Researcher: What is the target, and where does the binder sit?

Modeller: It is a DsbA family protein from Gammaproteobacteria. The site is a mostly helical surface, faced by a 77-residue minibinder. All structures and effects on binding here are computed predictions, not laboratory measurements.

Researcher: The target sequence is: MNNIEFFHDAVCGWCYLLSPRLHEIARRFDVKIIHRCFVLERNENDLAARFVTLENAKINALKQWEQCKLFSENPSLINIEGMRQASFSYPCGLYAAIAAKAAEQLGGQRGHWRFFDAVQYAHLYQNRNISDIPVLLDVAESVGFSKQTFINVMASRRTANAVNKDNDRAVELGVRSVPSVLINERQLISQTLSIEQLEALFKARG

The starting binder is: MREFEINSQKELEEKEKELQKTLKIGEVVLLRVRTYMPDGEELYEYELYAKRHKSGKVVYYFPDDELTEEERERLLR

In silico complex, binder last:
Amino acid sequence: MNNIEFFHDAVCGWCYLLSPRLHEIARRFDVKIIHRCFVLERNENDLAARFVTLENAKINALKQWEQCKLFSENPSLINIEGMRQASFSYPCGLYAAIAAKAAEQLGGQRGHWRFFDAVQYAHLYQNRNISDIPVLLDVAESVGFSKQTFINVMASRRTANAVNKDNDRAVELGVRSVPSVLINERQLISQTLSIEQLEALFKARG
Amino acid sequence: MREFEINSQKELEEKEKELQKTLKIGEVVLLRVRTYMPDGEELYEYELYAKRHKSGKVVYYFPDDELTEEERERLLR
């Protein structure tokens, strides 16, 4: 069976575009998707170190959202002005990654995928602060998890280890950006692939 | 040790409310959880211990997982 390891960060608009394309390909070609968290900035200090100010971090992110909107199958589901007007700093992906792995502990790869798509919707469309644990619990509840169990599982060593394992995997493979996909454990591609490019990777040869 | 079979999200939430009212401090019970994701097509099974902490909160953790009391308190408050 073919597989794809999908390295992503919940704050990334390009991941938001790629995720539904990957799941369509997985359905059509019977490809297994393994979701891996790769967090570029863990906290506000990391954002400030990279972008000088938190205001610059948001400005840069929204320039990327403008580009995402141009290439999206659903551009109305990216709310740039809402995020620009939001009262909070551009969020970091760390707690969303912890929550995605908690969803994985409770619901496997399907649980991870459902949570990841929902948290990205909360981020890119609803313009909620996905660095905020209460927001992440609302998202978890929306996809079928008990809030009380979910926050306990987010705190578990199993979940922390899962986040660390994804990061270690990314480092081993030389993943430097998101989204990245590893095709059949051999070919690493760090681009937001179109549906047509993905189709070409899995067409039968025999 | 008491063991409970949980077969839905609703049953899990009802059991959580019941245990919050009834579980004794220091008592540990086992939840065997079998739930479907919202799309209803895939069954997921897992086990959780539930324990009443001295803070009054019931905490849920995997049987093979060890959290320090401090770690648990930080995320449950």

What does E16D+M37A do?

Modeller: It ranks lower than the start. Binder E16 hydrogen-bonds to target S146 and T149, and binder M37 rests against target R110, G111 and F145. Shorter side chains may not reach, but the variant cannot be placed reliably.

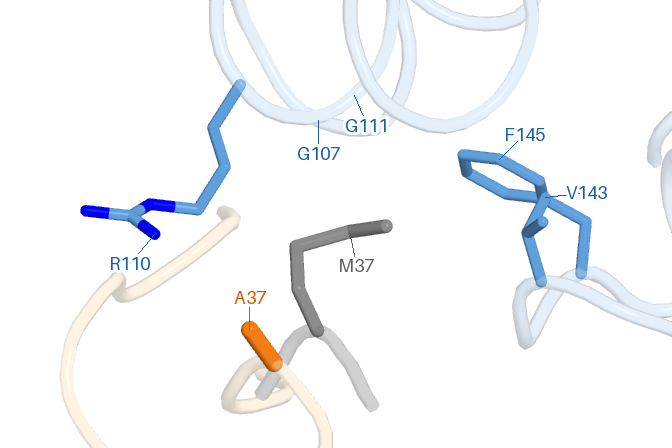
M37A overlaid on the earlier pose near target R110, G111 and F145, with the old side chain gray, the new orange and target residues blue. Throughout, dashed lines are the polar contacts of just the one model drawn; the description keeps to bonds found in a majority of the models.

Researcher: And V58Y+D64Q?

Modeller: It scores far below the start. Binder V58 makes a backbone hydrogen bond to target Q148, and binder D64 a salt bridge with target R158. Losing that charge may hurt, though the swaps are not separated and the new pose is uncertain.

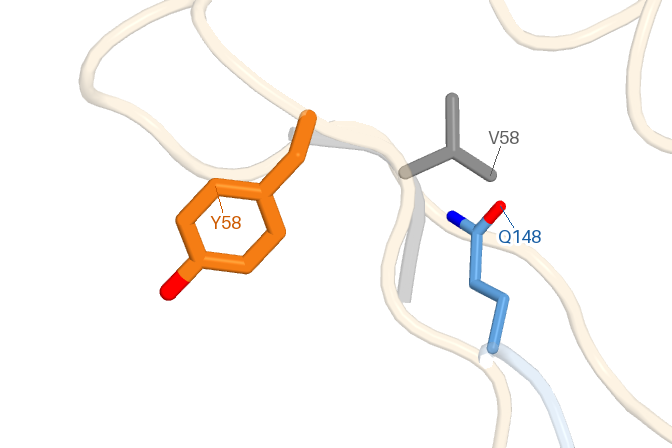
V58Y overlaid on the earlier pose beside target Q148.

Researcher: What about L43P+Y44F?

Modeller: Predicted affinity is higher, making this the running best. Binder position 43 has no lasting contact either way. Binder Y44 lies against target G107 and G108, while phenylalanine also reaches Q105 and L106. The ring may settle better without its hydroxyl, or proline may stiffen the loop.

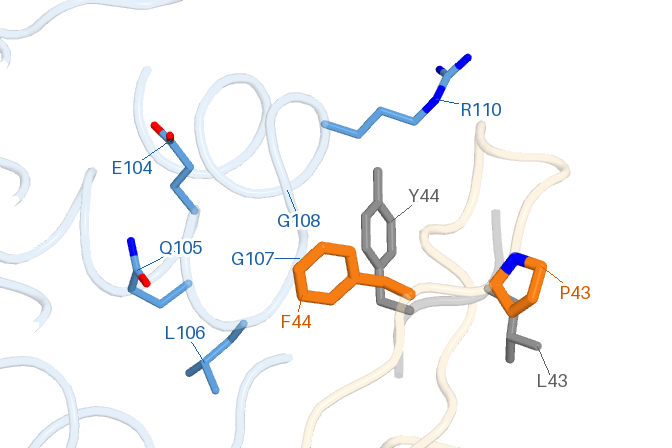
L43P+Y44F beside target Q105, L106, G107 and G108.

Researcher: How does E13R+T35I fare?

Modeller: It ranks far higher, and both swaps carry forward. Binder T35 only grazes target L106, whereas isoleucine sits against target G144. Binder position 13 loosens its contact with target S146, but arginine may relieve repulsion from nearby target E141. Binder Q9 also gains hydrogen bonds to the backbone of target E141 and F145. Either swap could be responsible.

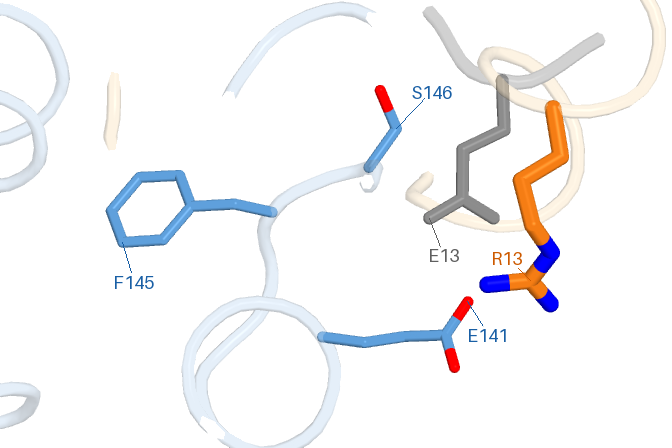
E13R near target E141, F145 and S146.

Researcher: What happens with M37E+Y60N?

Modeller: The pair is expected to reduce affinity. Binder position 37 trades packing against target R114 for a salt bridge with R110. Binder N60 hydrogen-bonds to target T149 but lacks the ring that covers target Q148 and N152. The new polar contacts apparently do not repay the lost packing.

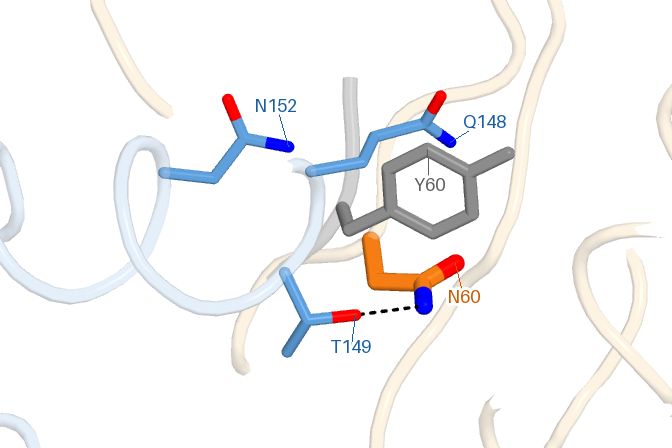
Y60N with target Q148, T149 and N152.

Researcher: And T68I?

Modeller: It scores above the running best and replaces it. Binder T68 only brushes target R157. Isoleucine lies against target S156 and R157, and its backbone hydrogen-bonds to that of target A155. The nonpolar side chain plausibly seats the loop closer.

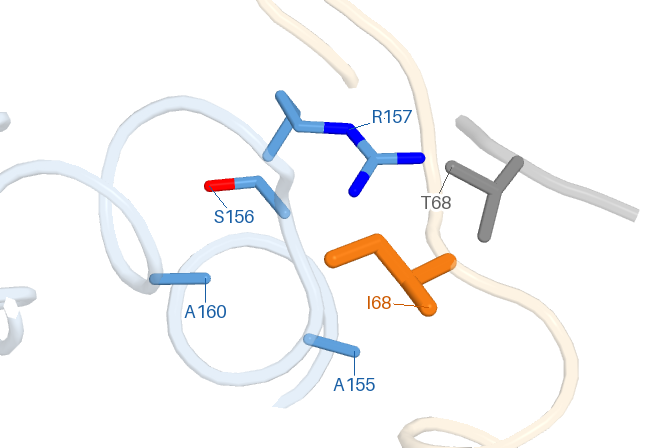
T68I beside target A155, S156 and R157.

Researcher: What does I68K do?

Modeller: Predicted affinity is lower. Lysine keeps neither the packing nor the backbone bond, and neighbouring binder D65 and E66 lose hydrogen bonds to the backbone of target R157. Repulsion from that arginine is a likely cause.

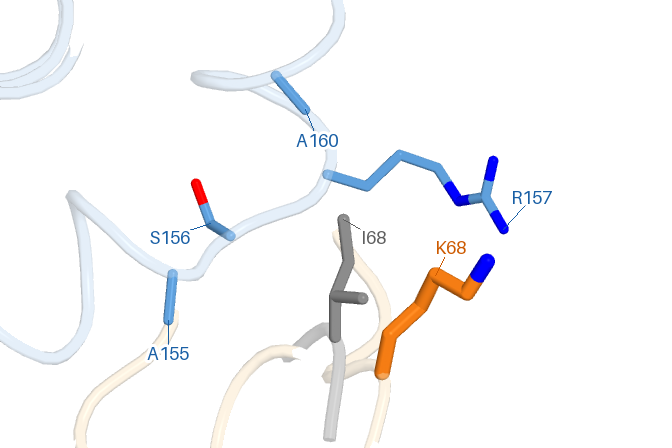
I68K beside target A155, S156 and R157.

Researcher: How about M37D+E66D?

Modeller: This variant ranks far lower. Binder position 37 leaves target R114 for a salt bridge with R110. Binder E66 holds target R157 through a salt bridge, packing and a backbone bond, while aspartate, one carbon shorter, hardly reaches it. Length may matter here, although both swaps could contribute.

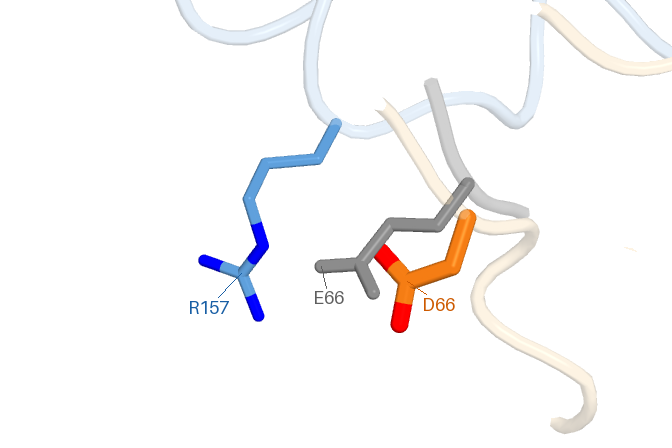
E66D beside target R157.

Researcher: And D39Q?

Modeller: Predicted affinity is essentially unchanged, so the running best stays. Binder D39 forms a salt bridge with target R114, and glutamine finds no regular partner. That bridge seems dispensable.

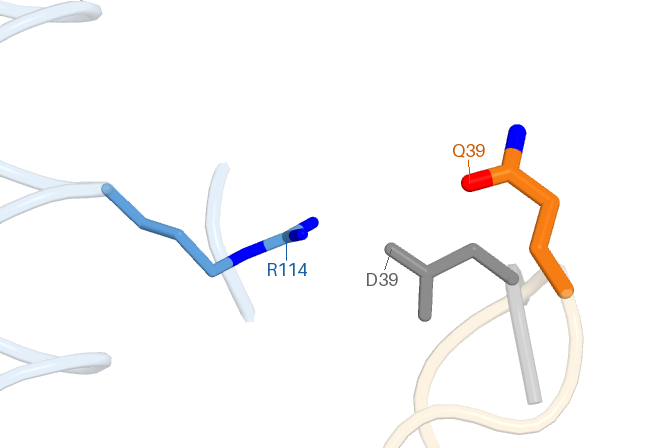
D39Q beside target R114.

Researcher: What comes of V58T+R72Y?

Modeller: It scores about level and is not kept. Both original residues are at the fringe of the interface. Binder T58 gains a backbone hydrogen bond to target Q148, and binder Y72 leans on target A155, but binder L76 loses target I151, perhaps offsetting the gains.

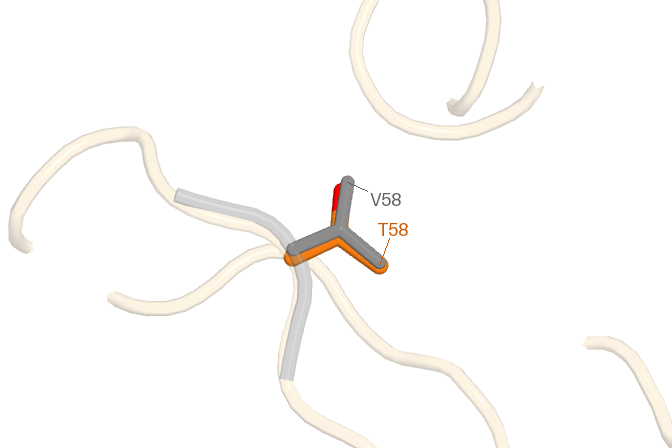
V58T, with no target residue near enough to draw.

Researcher: What about E41W+I68W?

Modeller: It is predicted to destabilize the complex greatly. Binder W41 lies against target R110, which glutamate only skims. Binder W68 reaches target R157 and A160 but gives up S156 and the backbone bond to A155. Binder Q9 and I35 also lose contacts, suggesting that the added bulk shifts the binder.

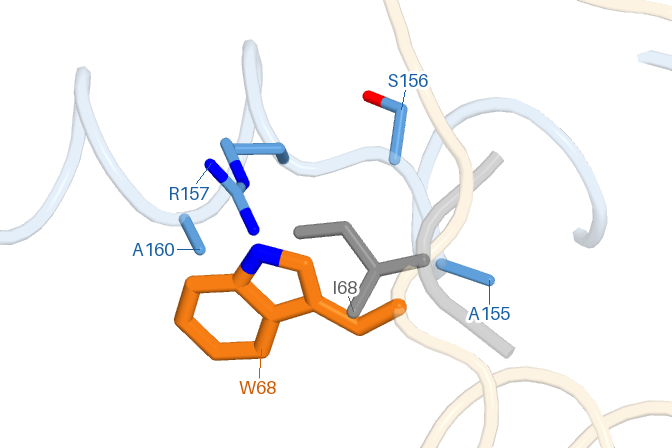
I68W with target A155, S156, R157 and A160.

Researcher: And Q9H+Y60T?

Modeller: Predicted affinity is much lower. Binder H9 touches target G144 and F145 but lacks glutamine's two hydrogen bonds to the target backbone. Binder T60, like asparagine earlier, bonds to target T149 and loses packing against Q148. Either loss could matter.

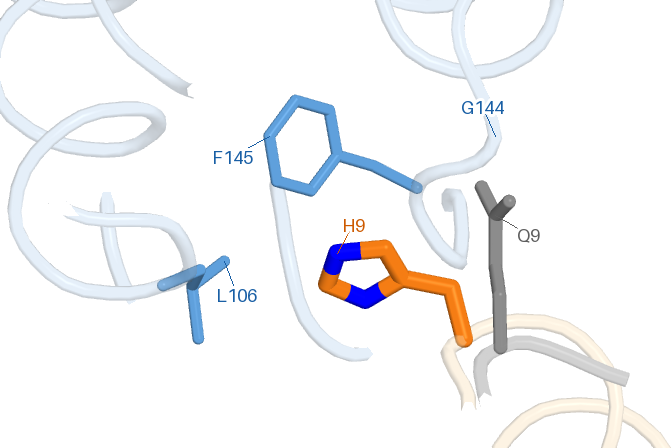
Q9H near target L106, G144 and F145, with the old binder overlaid on the new pose.

Researcher: How does F44I fare?

Modeller: It scores far below the running best, in which binder F44 spans target G107, R110, G111, R114 and F145. Isoleucine meets only target G108. Glycines leave the helix surface open, and a flat ring probably covers it better than a smaller, branched side chain.

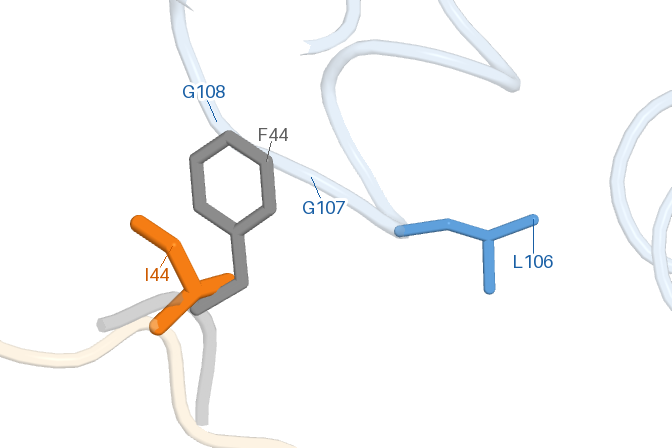
F44I near target L106, G107 and G108, with the old binder overlaid on the new pose.

Researcher: What does Y46D+L75E do?

Modeller: It is expected to reduce affinity sharply. Binder Y46 covers target L106, and binder L75 nestles among target Y95, I133, I151, M154 and A155. Burying acids against these largely nonpolar surfaces is probably costly, though no dependable pose emerges to show it.

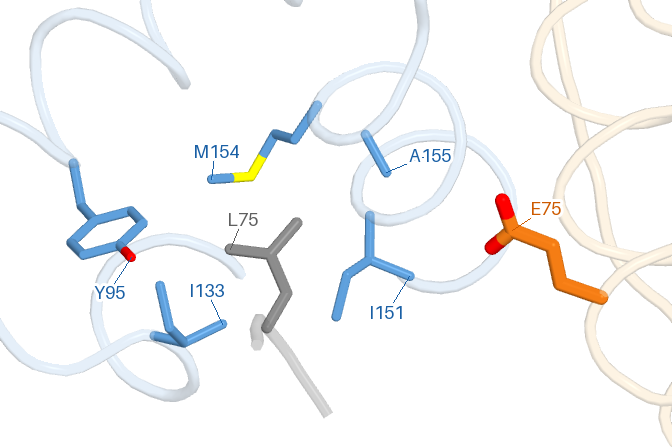
L75E overlaid on the earlier pose among target Y95, I133, I151, M154 and A155.

Researcher: And L75F?

Modeller: It ranks about the same, so leucine stays. Phenylalanine keeps the same neighbours and adds target I98. The patch appears to accept a larger hydrophobic group without rewarding it.

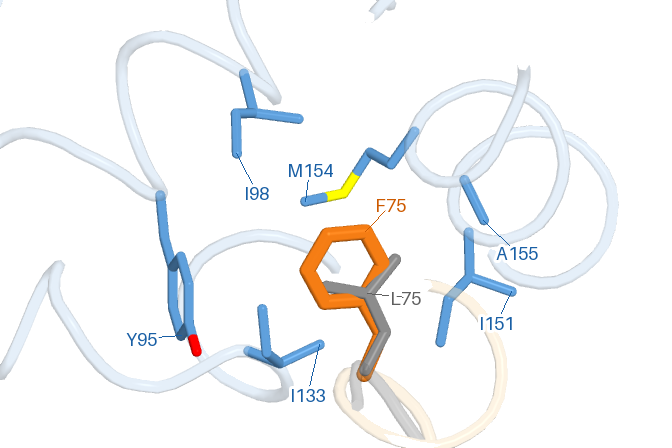
L75F among target Y95, I98, I133, I151, M154 and A155.

Researcher: What about I68M?

Modeller: It ranks lower. Methionine retains isoleucine's backbone bond to target A155 and its packing against S156 and R157, and adds target A160. The contacts do not explain the drop.

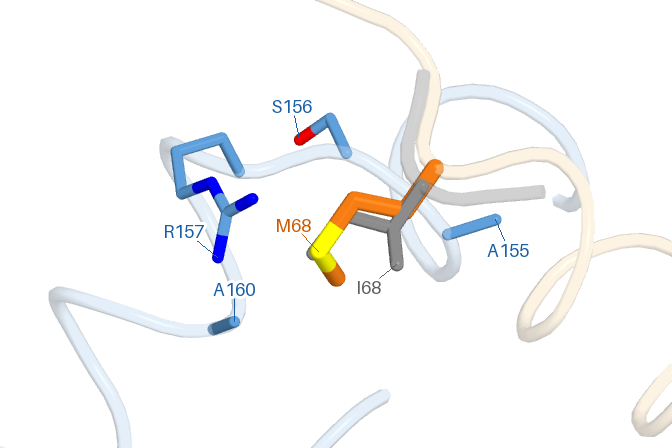
I68M with target A155, S156, R157 and A160.

Researcher: Which design is best overall?

Modeller: The one carrying E13R+T35I+L43P+Y44F+T68I, with predicted affinity far higher than the start: MREFEINSQKELREKEKELQKTLKIGEVVLLRVRIYMPDGEEPFEYELYAKRHKSGKVVYYFPDDELIEEERERLLR

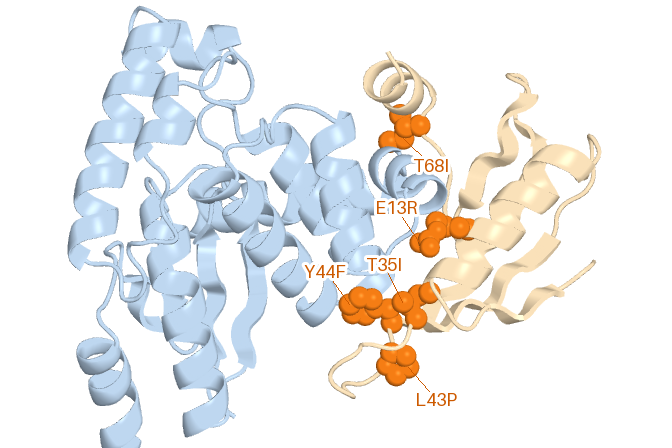
The final complex, with the target pale blue, the binder pale orange and the changed side chains as orange spheres.

Researcher: What does this target want from a binder?

Modeller: Single swaps give the clearest lessons. The predictions favor an aromatic ring at binder position 44, over target G107, G111 and F145, and isoleucine at binder position 68, beside target S156 and R157. There, threonine, lysine and methionine all rank lower. Binder position 75 takes leucine or phenylalanine against the hydrophobic patch around target I151, while the charge on binder D39 appears optional.

Paired swaps give softer evidence. On the binder, they favor Q9 for bonding to the target backbone, R13 together with I35, tyrosines at 46 and 60, and methionine at 37. They also favor binder E16 facing target S146 and T149, and binder D64 and E66 facing target R158 and R157, respectively. The predictions argue against shortening those glutamates, putting acids on nonpolar patches, crowding the loops with tryptophan, or trading broad packing for an isolated polar contact.